Substitutions in a minibinder against the chaperone Skp

The target is the outer membrane chaperone Skp (OmpH) from Desulfovibrionaceae.

Target sequence: MYKKILKLTLIIAMAAFIAGCQQQASSGAKVGFVDTQKVFKECKAGTEGMEYLKNASEEFQSTFTEMQKELAGNQTEENTQKFQAALGEYQNKMGAEQNRIIEALQNGFTKAVDEYRTANGYSAILSTESAISYDKDADISDKIIEAMNKMAIKIKPE

Starting binder, the first template: MSWLRRLAEQSLRQAEEAHEALTEEDDRADARELIRQIRERLAQIRALEAGGGPDAEDKAAALVIEIIKAMIEHPDALFEGQALYHPRRNQ

Computed backbone of the complex, before any changes:
């Protein structure tokens, strides 16, 4: 009686050992790679953000050029103080606008990458800059650009 | 005078951060040229702060305008670099 039970126990133990080896090959991480600079450079929100900030800065530069001519022709304490106030306004507005736009772009990028990761079964998505070597078929940069271009990323004020 | 120097120093920091974050060599070279132009003007602002006489503040303000012009001329490297830099910054 007990000899048959002992034989069954040994058979079950061997089956459990064999089954353990199969799990390693199929549980591998699916890893994607993104060129972050390419995404920011090529996505619509990135292009619009750069153009908005450049155009806004050029408007301030025109103002500064005119004030500089006034100072050259009539340097007074009042004109000097107006000029310095205009520089302060530039710093405050352009700094705030740049931070707002960069934050919107970064939040959109993080959301697009995480949603793509989840929807396509990726365990991780890494920067191509961090990789010494990677499979080019695992590069999803163009897919992230497409995803970001479909998002309502607010760049220009109303 | 110290606020003009700090503004110029902040501009330099932004360009240096952009250069650190950029990966493409052409964009990195543009950021290095911007850094060179800011450093040159910042050195002059510091000299004016140290003993430039009665017109020092006006001269320093003109140098800050030249820094702003330089930043406008390098918008791709500066904006892209700053956008890349912020995700990696540890506060």
């Amino acid at each position: 009686m007990y000899k048959k039970i002992l034989k069954l126990t040994l058979i079950i133990a061997m089956a459990a050992f064999i089954a353990g080896c199969q799990q390693q090959a199929s549980s591998g991480a699916k890893v994607g790679f993104v060129d972050t600079q390419k995404v920011f450079k090529e996505c619509k929100a990135g292009t619009e953000g750069m153009e908005y900030l450049k155009n806004a800065s050029e408007e301030f530069q025109s103002t500064f050029t005119e004030m500089q001519k006034e100072l050259a022709g009539n340097q007074t304490e009042e004109n000097t103080q107006k000029f310095q106030a205009a520089l302060g306004e530039y710093q405050n507005k352009m700094g705030a606008e740049q931070n707002r736009i960069i934050e919107a772009l970064q939040n959109g990028f993080t959301k697009a990458v995480d949603e793509y990761r989840t929807a396509n079964g990726y365990s991780a998505i890494l920067s191509t800059e961090s990789a010494i070597s990677y499979d080019k078929d695992a590069d999803i940069s163009d897919k992230i650009i497409e995803a970001m271009n479909k998002m309502a990323i607010k760049i220009k004020p109303e | 005078m110290s606020w003009l120097r700090r503004l110029a120093e902040q501009s330099l920091r932004q360009a240096e951060e952009a250069h650190e974050a950029l990966t493409e060599e052409d964009d990195r070279a543009d950021a290095r040229e911007l850094i060179r132009q800011i450093r040159e003007r910042l050195a002059q602002i510091r000299a004016l702060e140290a003993g430039g006489g009665p017109d020092a503040e006006d001269k320093a303000a003109a140098l800050v305008i030249e820094i702003i012009k330089a930043m406008i001329e390098h918008p791709d490297a500066l904006f892209e670099g700053q956008a890349l830099y912020h995700p990696r910054r540890n506060q």

All complexes described here are modeled, and the binding outcomes drawn from them are predictions, not measurements.

The first trial is L7→F, and for this variant binding probably improves. In the binder's first helix, leucine rests only against target Q91, whereas phenylalanine also reaches L87 and Y90. Binder W3 gains contact with target F83, although binder E57 and D58 lose their hydrogen bonds to the target. The larger ring likely covers hydrophobic surface that leucine leaves exposed. This variant becomes the template.

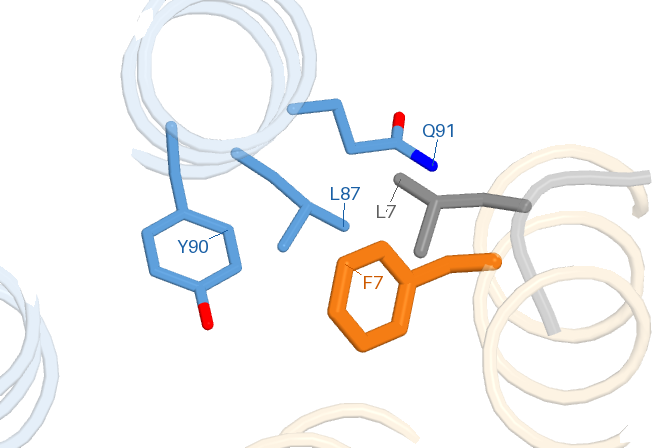
L7→F beside target L87, Y90 and Q91, with the old side chain in gray, the new one in orange and target residues in blue. In every panel, a dashed line is a polar contact in that particular model; the description keeps to bonds found in a majority of the models.

With K69→Q, the predicted affinity stays about where it was. The lysine, in helix 3, lies against target Q61, and glutamine forms a hydrogen bond with that same residue. A new hydrogen bond need not add much, since both partners must give up bonds to water. The template keeps K69.

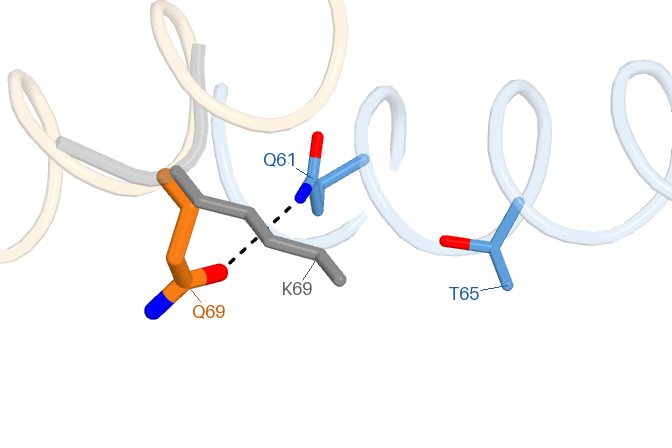
K69→Q with target Q61 and T65.

F79→L, in helix 4, appears inconsequential for modeled binding. Both side chains sit against target M50 and L53, which suggests that this patch can be covered without an aromatic ring. F79 stays.

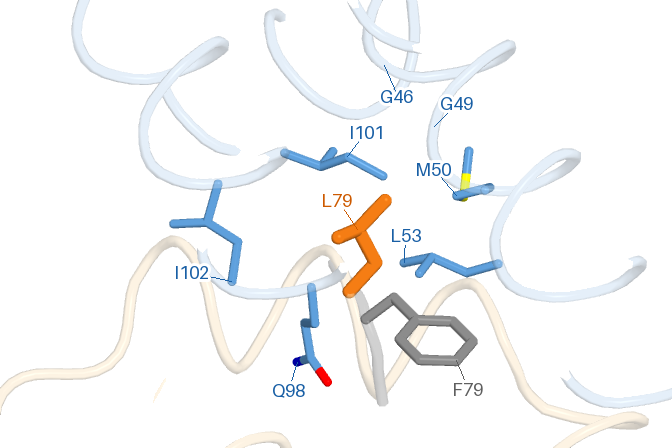
F79→L among target residues including M50, L53 and I101.

By the model's reckoning, the I65→Q variant is a weaker binder than the template. Isoleucine in helix 3 nestles against target F64, Q68 and F83. Glutamine keeps F64 and hydrogen-bonds to target T65, but leaves Q68 and F83. A polar amide is probably a poor exchange for a hydrocarbon beside these aromatic rings, and I65 is retained.

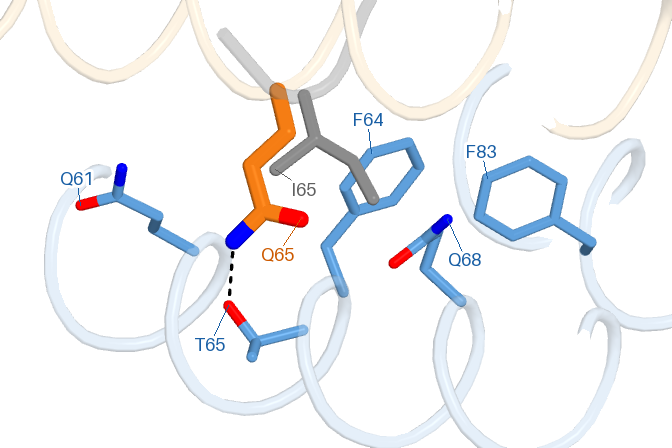
I65→Q with target F64, T65, Q68 and F83.

Seemingly, the I65→F variant's predicted affinity is far lower than the template's. Phenylalanine meets target F64, Q68 and F83 just as isoleucine does, so its partners alone do not explain the drop. Further along the helix, binder K69 loses target Q61 and binder I72 loses target E58, hinting that the bulky ring disturbs how the helix sits. The template again keeps I65.

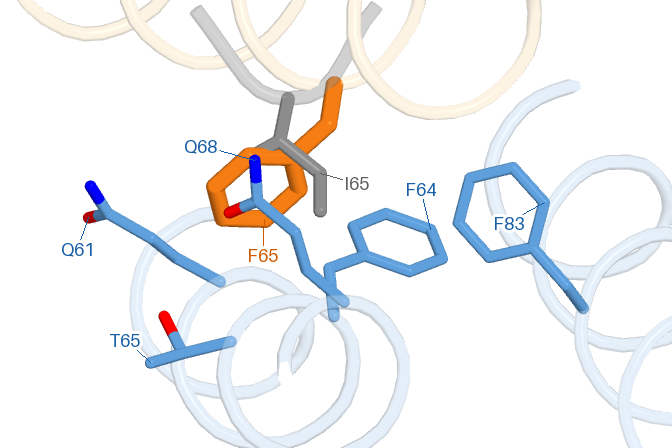
I65→F with target Q61, F64, Q68 and F83.

The next trial concerns E57→D, and computed binding holds. Glutamate, early in helix 3, only grazes target T80, and the shorter aspartate is similarly loose near target L71, Q75 and T80. Neither acid seems to contribute much, and a new contact between binder L22 and target Q37 brings no evident benefit. The template is unchanged.

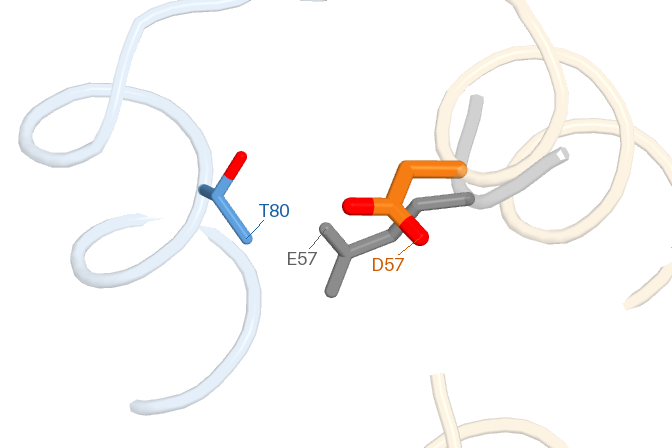
E57→D near target T80.

For the F7→Q/L84→F variant, binding probably deteriorates. Glutamine at binder position 7 keeps target L87 but gives up Y90 and Q91. In helix 4, F84 touches target T36, Q37 and F40 as leucine did, while its neighbor A83 loses both its contact with target F40 and its backbone hydrogen bond to target Q106. Lost coverage at position 7, crowding at position 84 or both could be responsible. Neither substitution is kept.

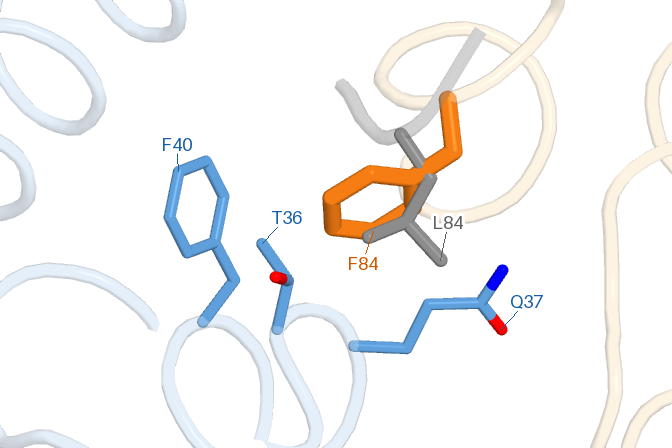
L84→F with target T36, Q37 and F40.

With D76→L, the predicted affinity rises. Aspartate in helix 4 hardly reaches target M50, while leucine settles against both M50 and K41, plausibly using the methionine and the hydrocarbon stem of the lysine as a nonpolar surface. Other contacts shift too: binder L78 gains a backbone hydrogen bond to target Q98, and binder D27 loses its hydrogen bond to target Q37. L76 enters the template.

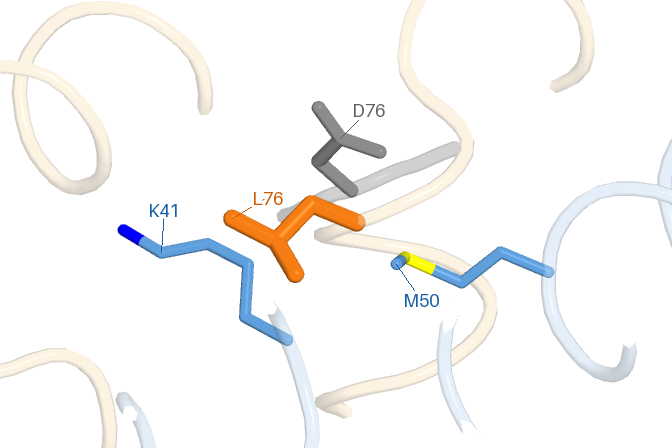
D76→L with target K41 and M50.

E80→N appears to make little difference to predicted binding. This helix 4 glutamate merely brushes target Q37, and asparagine has equally faint contact with target Q98, N99 and I102. Neither is firmly engaged, which may explain the indifference. E80 remains.

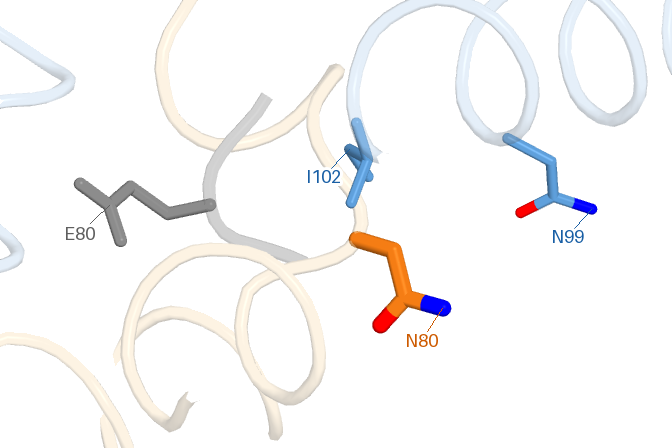
E80→N near target N99 and I102, with the old binder superimposed on the new pose.

By the model's reckoning, the I65→L/E80→T variant binds about as well as the template. Leucine preserves the contacts of isoleucine with target F64, Q68 and F83, while threonine replaces a marginal contact with no lasting one. Unless the two effects cancel, position 65 seems to accept an aliphatic side chain of the same size more readily than a polar or larger one. The pair is not carried forward.

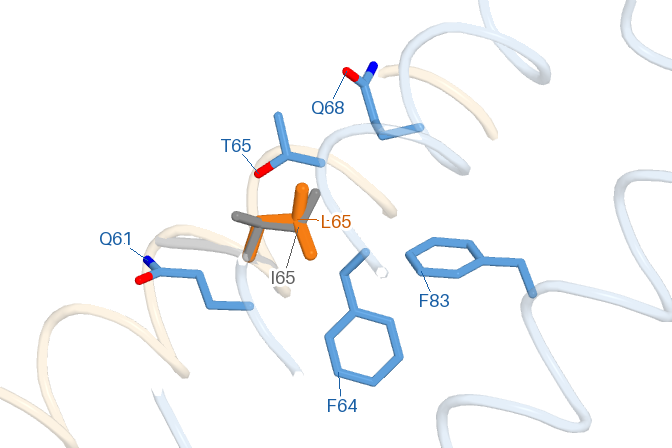
I65→L with target F64, Q68 and F83.

Seemingly, the D58→P/L76→D variant has a higher predicted affinity than the template. Near the start of helix 3, aspartate touches only target A72. Proline lies against target L71, A72 and Q75, with a backbone hydrogen bond to Q68. Its nonpolar, rigid ring often suits the first turn of a helix. Meanwhile, the return to D76 gives up the leucine's packing against target K41 and M50, and binder E24 and D27 form hydrogen bonds to target Q37. Since leucine was favored at position 76 earlier, proline is the likelier source of the gain, though it is not tested alone. The template takes both substitutions.

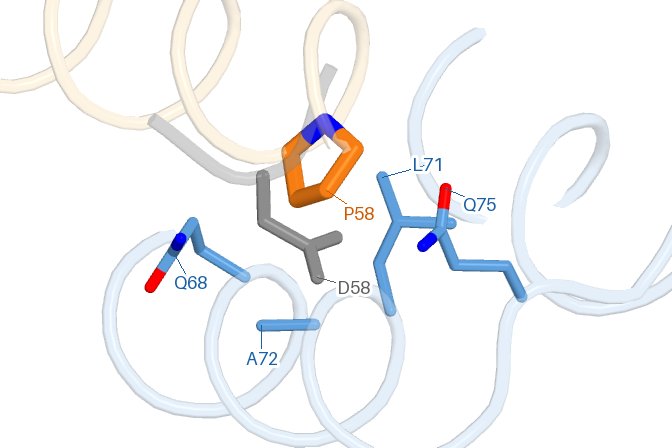
D58→P with target Q68, L71, A72 and Q75.

For P54→D, in the loop before helix 3, the prediction is that binding holds. Both residues hydrogen-bond to target Q75 through the backbone, so the side chain probably matters little. P54 stays.

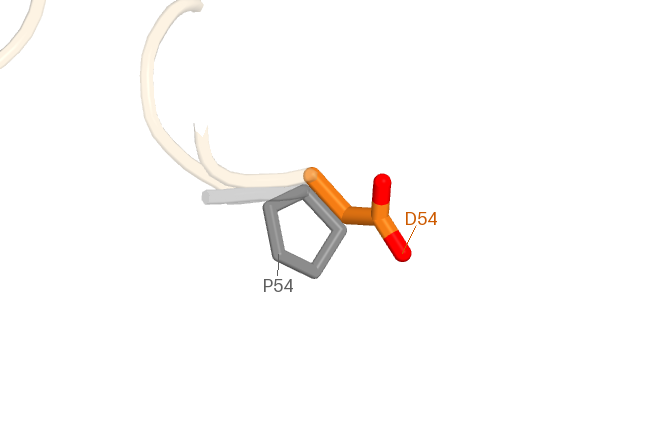
P54→D, with no target residue near enough to be shown.

For the D27→L variant, binding probably persists unchanged. Aspartate in helix 2 has a hydrogen bond to target Q37 and a salt bridge to target K41, and leucine scarcely reaches either. Binder E80 picks up contact with target F40 and a hydrogen bond to the backbone of target K41. These may compensate, or the original polar contacts may be worth little in water. The template keeps D27.

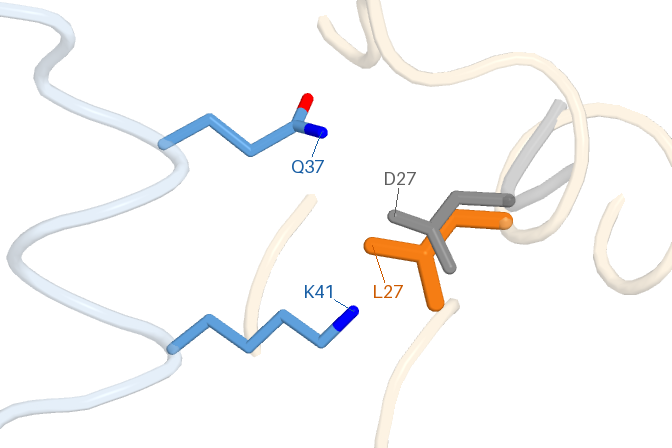
D27→L with target Q37 and K41.

With E57→V/P87→H, the computed affinity rises. Valine trades the glutamate's hydrogen bond and packing at target T80 for contact with target Q75. In helix 4, proline only skims target Q106, whereas histidine fits against T36, F40, Q106 and F109. Binder H86 also meets target I102, and binder R88 forms a salt bridge with target E129, although binder P54 and A83 lose backbone hydrogen bonds. Placing a ring beside the target's phenylalanines is a plausible explanation, but the trial does not separate the substitutions. Both join the template.

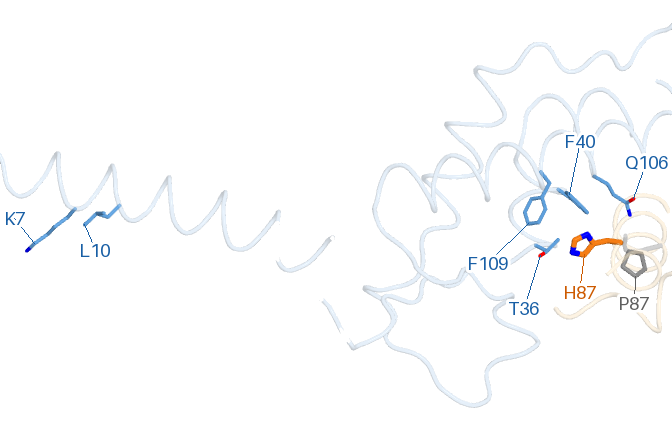
P87→H among target residues including T36, F40, Q106 and F109.

I72→L/H87→Y appears neutral for predicted binding. In helix 3, leucine lies along target K54, S57, E58 and Q61 as isoleucine does, and tyrosine retains the histidine's contacts with target T36, F40, Q106 and F109. Keeping an aliphatic chain at one site and a flat ring at the other seems sufficient. The template stays as it is.

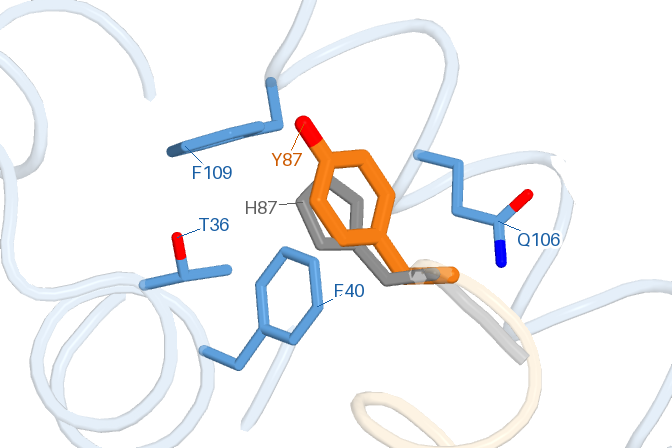
H87→Y with target T36, F40, Q106 and F109.

By the model's reckoning, the Q10→S/E80→I variant is about as good a binder as the template. Serine in helix 1 seems too short to keep the glutamine's hydrogen bond to target Q91. Isoleucine maintains the glutamate's contact with target K41 and adds F40, while binder Q82 loses its hydrogen bond to target Q98. These changes may be minor or may offset one another, and neither substitution is adopted.

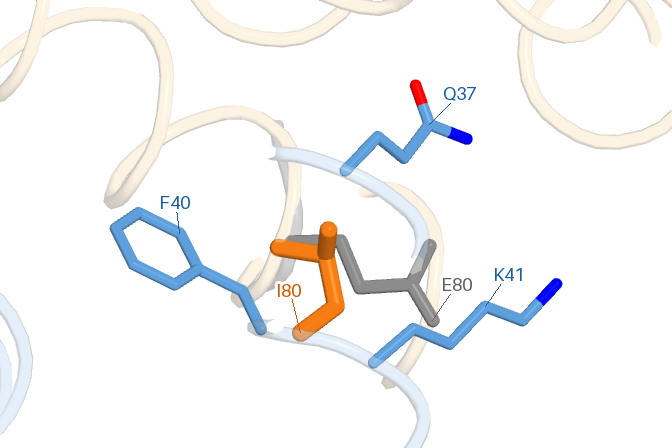
E80→I with target Q37, F40 and K41.

The best design of the series carries L7→F/E57→V/D58→P/P87→H, with position 76 back at its original aspartate. It is predicted to bind far better than the starting binder, and its interface is modeled with confidence.

Final sequence: MSWLRRFAEQSLRQAEEAHEALTEEDDRADARELIRQIRERLAQIRALEAGGGPDAVPKAAALVIEIIKAMIEHPDALFEGQALYHHRRNQ

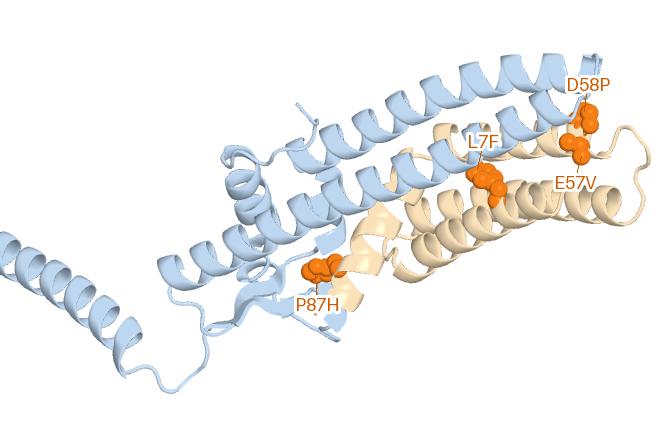
The final complex, with the target in pale blue, the binder in pale orange and side chains that differ from the start as orange spheres.

Against this target, the predictions favor well-fitted packing from binder helices 1, 3 and 4. In helix 1, they favor phenylalanine at position 7, which together with W3 covers target F83, L87 and Y90. In helix 3, they favor proline at 58 against target L71 and A72, and isoleucine or leucine at 65 and 72. In helix 4, they accept phenylalanine or leucine at 79 against target M50 and L53, and favor a histidine or tyrosine ring at 87 beside target F40 and F109. The support for binder V57, P58 and H87 comes from paired substitutions. Leucine at 76 is favored on its own but is untested alongside P58.

The predictions argue most strongly against phenylalanine at binder position 65, and also against glutamine there and the combination of Q7 with F84. They are largely indifferent to the substitutions tried at binder positions 10, 27, 54, 69 and 80, suggesting that a single hydrogen bond or salt bridge counts for less here than a side chain of suitable size on the target's nonpolar surfaces.